# An antibody Fv against a YppE family protein from Bacillaceae

Target sequence: MHYPKKLLVDVEIAHKRFHLSKEEGVRGDFHSEVKPFADEVKLAADSWRALASQWIRENRPKNLHANQIETAADYLEVISVQAFFPETSKKRFLDQIQSVEFILNSMIIAVEKAKQ

Starting design, with heavy and light chains each numbered sequentially: VH: QVQLTESGPGLVAPSQSLSITCTVSGFSLTKSFVHWVRQPPGKGLEWLVVIRPKGNTEYNSALKSRLSISKDNSKSQVFLKMNSLQTDDTAMYYCARAEDELYWGQGTTLTVSS VL: DIELTQSPATLSVTPGDSVSLSCRASQSIYVFLHWYQQKSHESPRLLIKYATELESGIPSRFSGSGSGTDFTLSINSVETEDFGMYFCQQFLDYPLTFGGGTKLEIK

The predicted pose of the binder on its target:
């Protein structure tokens, strides 16, 4: 299950890009920056959503639930676009980042624990 | 309490120019995006322009040759100017703050008539 | 330009009915869509942001759903104060664009 680590890299990219958007005060170019990144993240997040949901049904981890997977996948789609929008509230963006990182790390821990 | 209040001339003759002021309170123009949007009577909404915190702008390309936006951060005012008015410029004109989504002023009516 | 098509143009209902209003985008806008209510002689009022997020102070009978190109505003058990115009607005790309609106009126 490599998607959580890949998606954590995407989250870090989005976080760094958001700071640049705030500094510049203008939106990223939709066709050359926003769309390529957002589409790539959406593809990975949707694939992870499907695999993670099935894994949770089969393994029933104690501290990771299907609704958290849905939340993280939804937030990934949103933050991948918001990263290019200086209009986006800093608090809103950072809260979503923190939530996604927590859920992705929880997935990594749950999978490693199940291998034992 | 975010507030935006538009004020303008109300009635203007064709070929003249429009000047509308948006006076804001409850937020800083140095940190906020302000838009202008218009709505002809009984019709839909048309976005006109945005002025960004740093003062740079983006115009609706269909109207760009006739529009000018500026602001005075210390007076909390945003100014919209439109040249060469025609009767189809008759509309309600709104200013709106965008920090996440649009927060709208009450609007001011412009009638362009002989 | 991203075009938004709202349907139906008019929706006549009795208070207590549940309704759904449609907004369709000419290309994917992900979830970058807001819903507004506009009553006669008033400015638009934000109801739903990012397609599904209920704005603070808006009654829970309002909800939004959809992503990509197809979006729905739902009102569960319409109240008399809900009659008026409803607009969708995309904020993915400039120019910002609005749907033509759906008029919700009493039957």
């Amino acid at each position: 299950m490599h998607y959580p680590k890949k998606l954590l890299v995407d989250v870090e990219i989005a976080h760094k890009r958001f700071h640049l958007s705030k500094e510049e005060g203008v939106r990223g170019d939709f066709h050359s920056e926003v769309k390529p990144f957002a589409d790539e993240v959406k593809l990975a997040a949707d694939s992870w959503r499907a695999l993670a949901s099935q894994w949770i049904r089969e393994n029933r981890p104690k501290n990771l639930h299907a609704n958290q997977i849905e939340t993280a996948a939804d937030y990934l789609e949103v933050i991948s676009v918001q990263a290019f929008f200086p209009e986006t509230s800093k608090k809103r963006f950072l809260d979503q980042i923190q939530s996604v990182e927590f859920i992705l790390n929880s997935m990594i821990i749950a999978v490693e624990k199940a291998k034992q | 309490q975010v507030q935006l209040t538009e004020s303008g001339p109300g009635l203007v003759a064709p070929s003249q120019s429009l000047s509308i002021t948006c006076t804001v309170s409850g937020f800083s123009l140095t940190k906020s995006f302000v838009h202008w949007v218009r709505q002809p009577p009984g019709k839909g909404l048309e976005w006109l322009v945005v002025i960004r915190p740093k003062g740079n702008t983006e115009y609706n390309s269909a109207l760009k040759s006739r529009l000018s936006i500026s602001k005075d951060n210390s007076k909390s005012q945003v100014f919209l100017k439109m040249n060469s008015l025609q009767t189809d410029d008759t509309a309600m004109y709104y200013c709106a703050r965008a920090e996440d989504e649009l927060y709208w002023g009450q609007g001011t009516t412009l009638t362009v008539s002989s | 330009d991203i075009e938004l098509t709202q349907s139906p143009a008019t929706l006549s209902v009795t208070p207590g009915d549940s309704v759904s209003l449609s907004c369709r985008a000419s290309q994917s806008i992900y979830v970058f869509l807001h819903w507004y209510q506009q009553k006669s002689h008033e400015s638009p009022r934000l109801l739903i942001k990012y397609a599904t997020e209920l704005e603070s102070g808006i009654p829970s009978r309002f909800s939004g759903s959809g992503s990509g190109t197809d979006f729905t505003l739902s009102i569960n058990s319409v109240e008399t104060e809900d009659f008026g115009m409803y607009f969708c607005q995309q904020f993915l790309d400039y120019p910002l664009t609005f749907g033509g609106g759906t008029k919700l009126e009493i039957k």

Every structure and every effect on binding described here comes from computed models of the complex, and none has been measured.

## Heavy CDR2 and light CDR3

We begin with tyrosine in place of heavy Arg52, which rests against the target's Val26. The variant's predicted affinity increases, and it becomes the working design. Tyr52 lies against Gly25 of the same target loop. Glycine leaves the backbone exposed, so a flat ring may settle there more easily than a flexible, charged side chain.

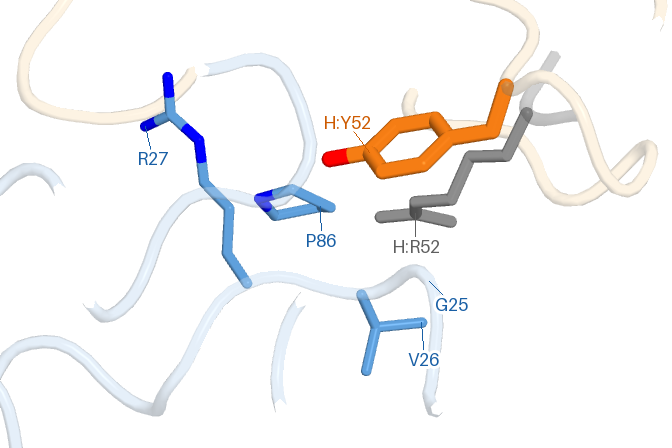
Tyrosine in place of heavy Arg52 near target Gly25, Val26, Arg27 and Pro86, with the old side chain gray, the new one orange and target residues blue. Throughout, dashed lines are the polar contacts of just the one model drawn; a bond that most other predictions lack is treated as absent in the text.

Next comes phenylalanine in place of light Leu92, which touches target Phe30 and hydrogen-bonds through its backbone to target Arg27. In the model, binding probably deteriorates, so leucine stays. Phe92 keeps those contacts and also reaches target Val81 and Phe85. Elsewhere, hydrogen bonds form to target Glu87, but heavy Asp100 loses its salt bridge to target Arg92 and light Phe32 leaves target Val78. The larger ring may be nudging its neighbors out of place.

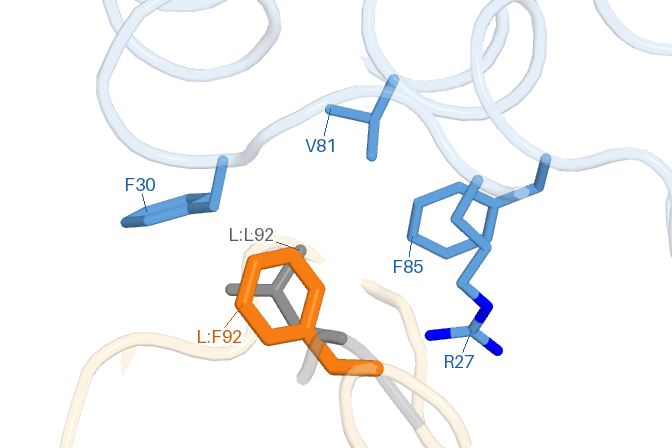
Phenylalanine in place of light Leu92, with target Arg27, Phe30, Val81 and Phe85.

Now take tyrosine in place of heavy Lys54, which hydrogen-bonds to the backbone of target Glu23. The prediction flags a possible loss of affinity, and we keep lysine. Tyr54 leans on target Glu24 and Gly25 without that bond, and heavy Asp100's salt bridge again disappears. A positive side chain plausibly suits this acidic helix end better than a ring does.

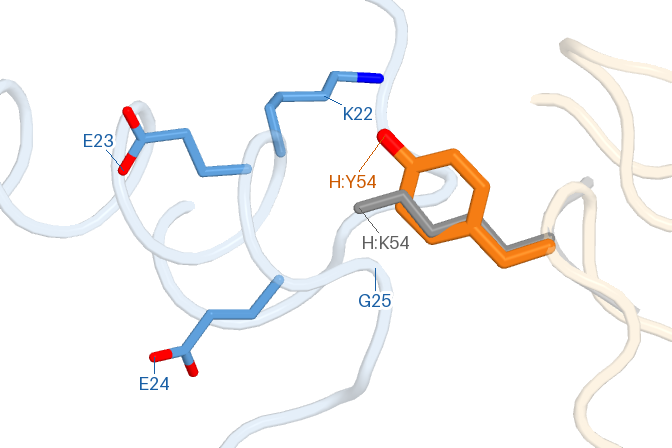
Tyrosine in place of heavy Lys54, with target Lys22, Glu23, Glu24 and Gly25.

What about tyrosine in place of light Phe91, whose backbone hydrogen-bonds to target Arg27? The computed call is no real difference, so the working design stands. Tyr91 only grazes target Arg27, Phe85 and Glu87. Light Ser67 gains a hydrogen bond to target Glu77, while light Tyr50 loses some packing and heavy Asp100 loses its salt bridge. That bridge alone, then, seems unlikely to explain the earlier setbacks.

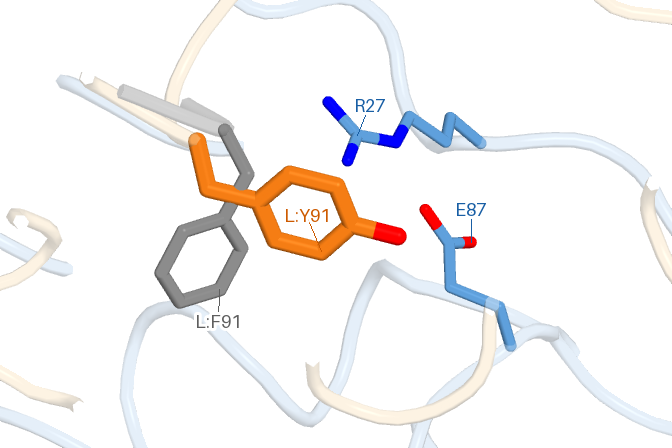
Tyrosine in place of light Phe91, with target Arg27 and Glu87.

## Light CDR1 and the loops around Arg27

The next variant has isoleucine in place of light Tyr30, which touches target Ala38, Glu77 and Val81 and hydrogen-bonds to target Asp39. Its modelled affinity increases, and we carry isoleucine forward. Ile30 keeps only the contact with Glu77. Heavy Asn56 now meets target Val26, while light Tyr50 loses packing against target Val78 and Gln82. The contacts do not readily explain the gain, though a compact side chain branched near the backbone may help the loop sit well.

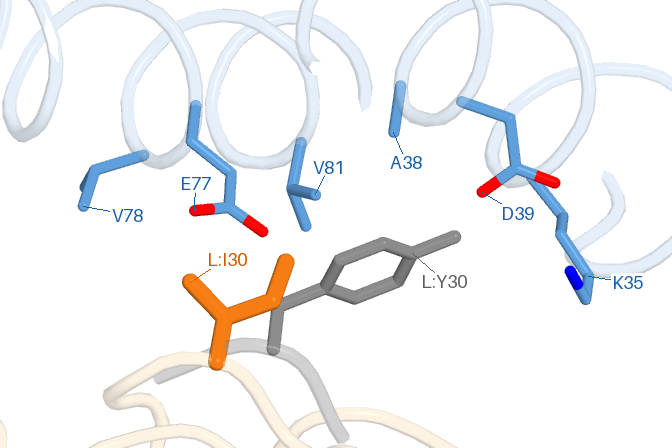
Isoleucine in place of light Tyr30, with target Lys35, Ala38, Asp39, Glu77, Val78 and Val81.

Consider aspartate in place of light Phe91, the residue whose backbone bonds to target Arg27. Predicted binding deteriorates sharply, and the change is dropped. The model cannot place this variant on the target with confidence, so there are no contacts to interpret. Trading a ring for a charge may unsettle the loop in this particular design, but that is a guess.

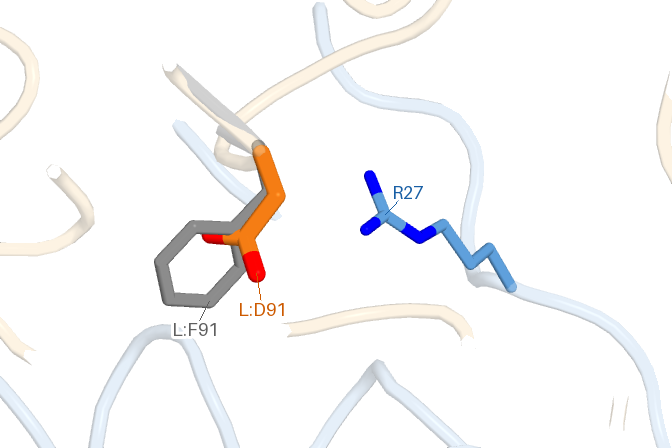
Aspartate in place of light Phe91, laid onto the earlier design's pose, with target Arg27.

We turn to histidine in place of heavy Tyr52, which in the working design touches target Gly25, Val26 and Pro86. The model points to little effect on affinity, and tyrosine stays. His52 retains only Val26, which suggests that a smaller ring suffices and the other contacts add little.

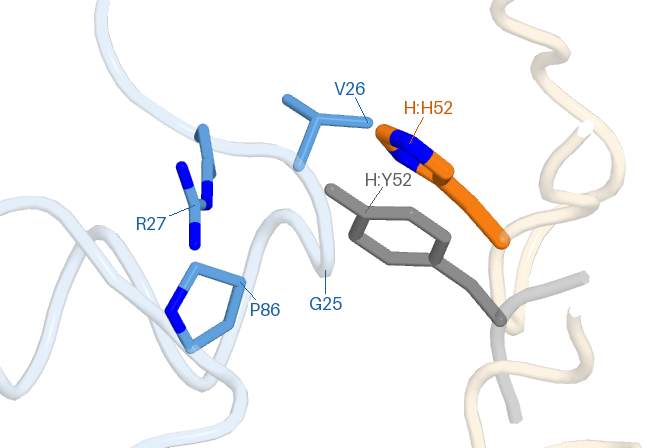
Histidine in place of heavy Tyr52, with target Gly25, Val26, Arg27 and Pro86.

Now put glycine in place of light Ile30, which rests on target Glu77. The predicted verdict is far worse, so isoleucine remains. Gly30 scarcely reaches Glu77, and light Leu92 loses touch with target Val81. Removing the side chain probably costs both packing and loop stiffness.

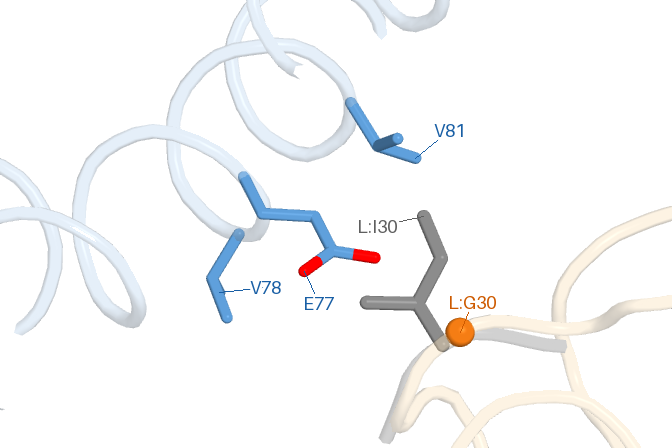
Glycine in place of light Ile30, with target Glu77, Val78 and Val81.

Next is phenylalanine in place of heavy Tyr52, the ring against target Gly25, Val26 and Pro86. Predicted affinity is maintained, and we stay with tyrosine. Like histidine, Phe52 touches only Val26. Since these rings all fare alike, the hydroxyl looks dispensable and the flat shape seems to be what counts.

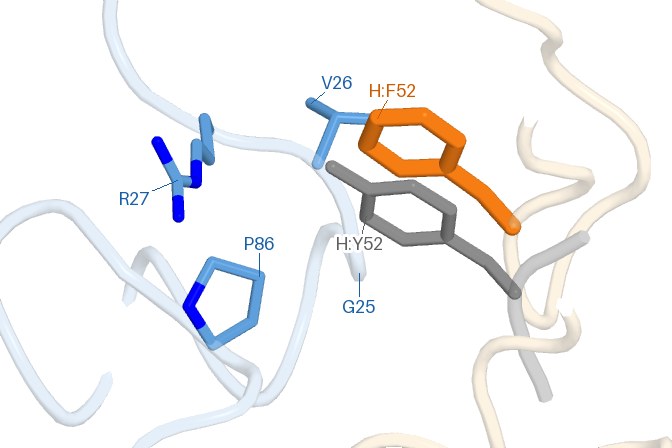
Phenylalanine in place of heavy Tyr52, with target Gly25, Val26, Arg27 and Pro86.

Then we have leucine in place of light Ile30, again beside target Glu77. Binding is expected to deteriorate greatly, and the variant is set aside. Leu30 still touches Glu77, so the contacts offer no explanation. Leucine matches isoleucine in size and oiliness but branches farther from the backbone, which hints that exact shape matters here.

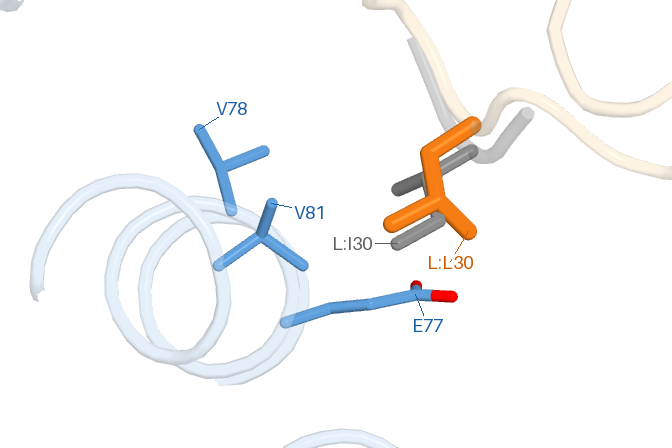
Leucine in place of light Ile30, with target Glu77, Val78 and Val81.

## The patch around Val81 and Phe85

Here we try leucine in place of light Phe32, whose ring spans target Val78, Val81, Gln82 and Phe85. The model flags a possible drop in affinity, so phenylalanine is retained. Leu32 holds only Val81 and Phe85. Heavy Asp100 gains contacts along target Glu87 to Ser89, but heavy Tyr52 and Asn56 leave target Val26, and light Leu92 leaves Val81. A broad ring probably covers this largely nonpolar patch in a way leucine cannot.

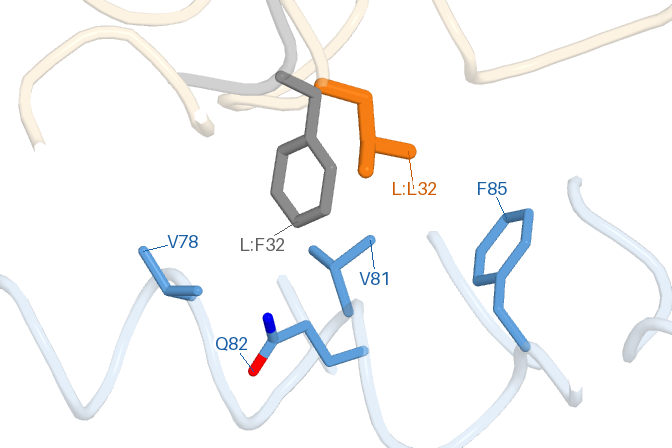
Leucine in place of light Phe32, with target Val78, Val81, Gln82 and Phe85.

This variant combines phenylalanine in place of light Leu92 with glutamate in place of light Asp93. Both existing residues touch target Phe30, and Leu92 also meets target Val81 and bonds through its backbone to target Arg27. The computed call is far worse, and neither change is kept. No reliable binding arrangement emerges. Phe92 was unfavorable alone in an earlier design, so crowding is plausible, but we cannot separate its share from that of Glu93.

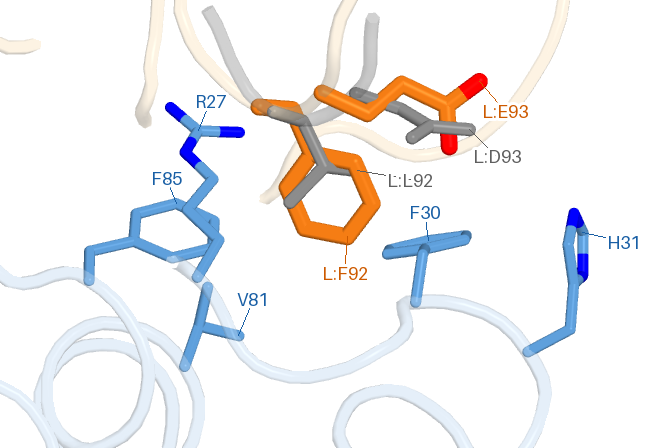
Phenylalanine and glutamate in place of light Leu92 and Asp93, laid onto the earlier design's pose, with target Arg27, Phe30, His31, Val81 and Phe85.

Now consider isoleucine in place of light Tyr50, which hydrogen-bonds to target Gln82 and lies against target Arg92. Predicted affinity decreases steeply, and tyrosine stays. Ile50 still touches Arg92 but cannot make the hydrogen bond. Light Phe32 also loses target Phe85, and heavy Asn56 loses target Val26. Tyrosine likely fits because it offers both a polar tip for glutamine and an aromatic face for arginine.

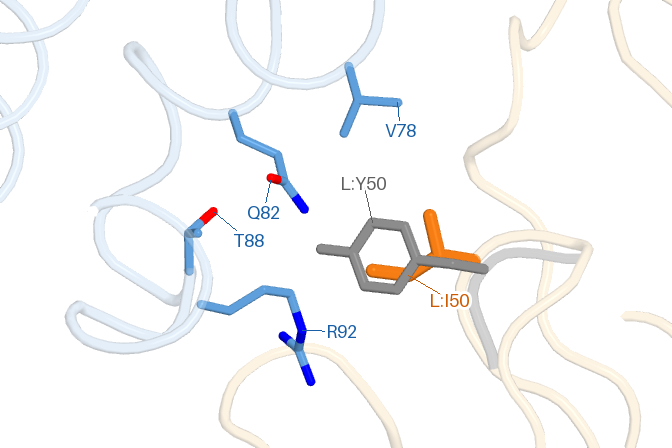
Isoleucine in place of light Tyr50, with target Val78, Gln82, Thr88 and Arg92.

## Contacts at Val78, Gly25 and Arg27

We move to isoleucine in place of light Val31, which just brushes target Val78. Modelled binding probably persists unchanged, and the change is not adopted. The longer Ile31 makes firmer contact with Val78, but extra nonpolar packing here apparently buys little.

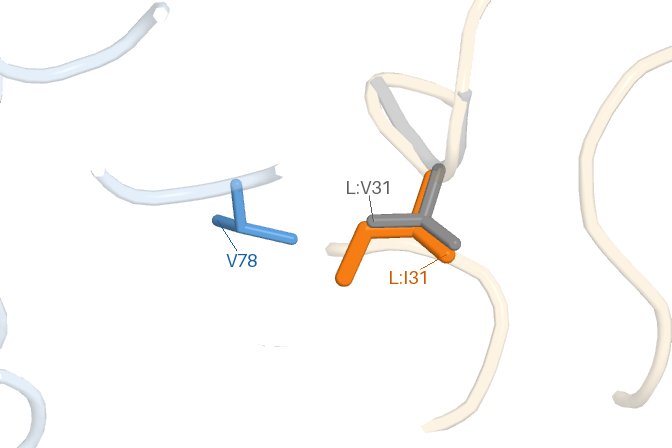
Isoleucine in place of light Val31, with target Val78.

The next variant has threonine in place of heavy Pro53 and threonine in place of light Val31. The proline has no consistent contact with the target, and the valine only skims target Val78. The prediction flags a possible gain in affinity, and both changes enter the working design. Heavy Thr53 lightly touches target Gly25, and light Thr31 still skims Val78. Heavy Phe33 takes over the packing against Gly25 from heavy Tyr52. Replacing proline may let the heavy loop resettle, while threonine keeps valine's shape with more polarity, but neither change can be credited alone.

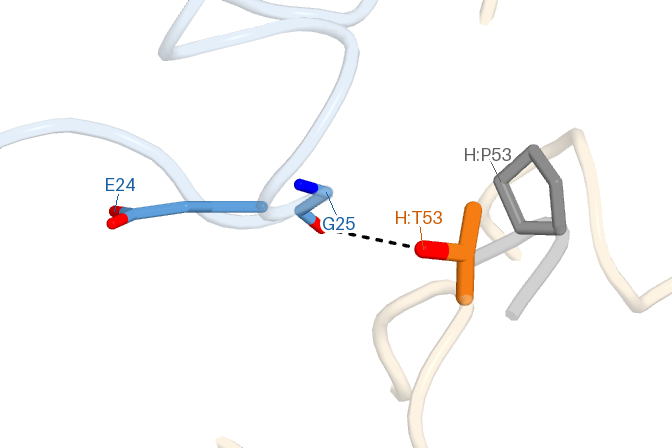
Threonine in place of heavy Pro53, with target Glu24 and Gly25.

In this working design we revisit aspartate in place of light Phe91, whose backbone still bonds to target Arg27. The computed call is about the same, so phenylalanine remains. Asp91 keeps the backbone bond and adds a salt bridge to Arg27, but sits near the like charge of target Glu87. Heavy Tyr52 gains contact with target Gly25 and Arg27, while light Tyr50 loses its bond to target Gln82. These gains and losses may cancel. The same change fared far worse before the threonines arrived, so its effect may depend on the surrounding sequence or reflect uncertainty in the modelling.

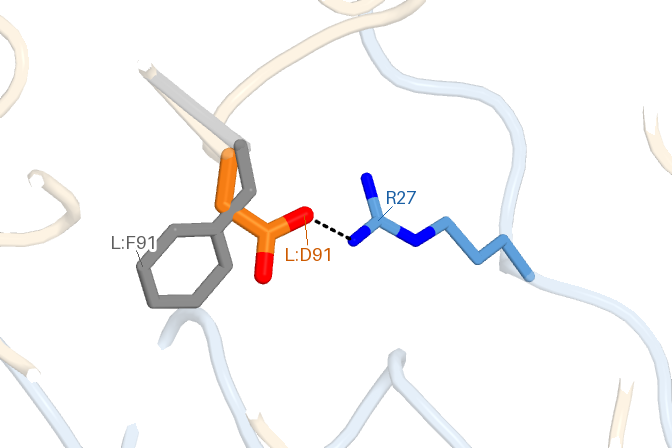
Aspartate in place of light Phe91, with target Arg27.

## The interface as a whole

The best design carries heavy Tyr52 and Thr53 with light Ile30 and Thr31. It is predicted to bind far better than the starting design, and its interface is modelled with confidence.

Final design: VH: QVQLTESGPGLVAPSQSLSITCTVSGFSLTKSFVHWVRQPPGKGLEWLVVIYTKGNTEYNSALKSRLSISKDNSKSQVFLKMNSLQTDDTAMYYCARAEDELYWGQGTTLTVSS VL: DIELTQSPATLSVTPGDSVSLSCRASQSIITFLHWYQQKSHESPRLLIKYATELESGIPSRFSGSGSGTDFTLSINSVETEDFGMYFCQQFLDYPLTFGGGTKLEIK

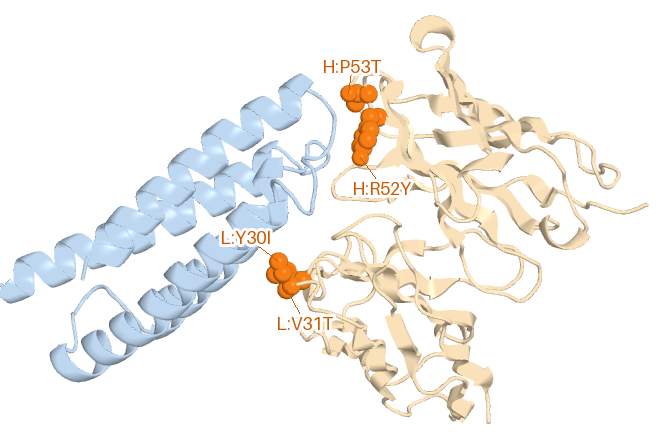
The whole final complex, with the target pale blue, the binder pale orange and the side chains that differ from the start as orange spheres.

So what does this target want? Along its helix from Glu77 to Gln82, the predictions favor isoleucine at light 30, a broad aromatic ring at light 32, and tyrosine at light 50 to reach Gln82 and Arg92. Beside target Phe30, they prefer leucine to phenylalanine at light 92. The backbones of light 91 and 92 hold target Arg27.

Around target Glu23 to Val26, they favor a ring at heavy 52 and the hydrogen-bonding lysine at heavy 54. Threonines at heavy 53 and light 31 are supported only as a pair. Heavy Phe33 covers target Gly25, Pro86 and Glu87, while acidic heavy Asp100 and light Glu53 pair with target Arg92, although none of these was varied.

The predictions argue against glycine, leucine or the original tyrosine at light 30, aliphatic replacements for the rings at light 32 and 50, added bulk at light 92, and tyrosine at heavy 54. Aspartate at light 91 is neutral at best. Throughout, they tend to favor a well-fitting shape over simply touching more of the target.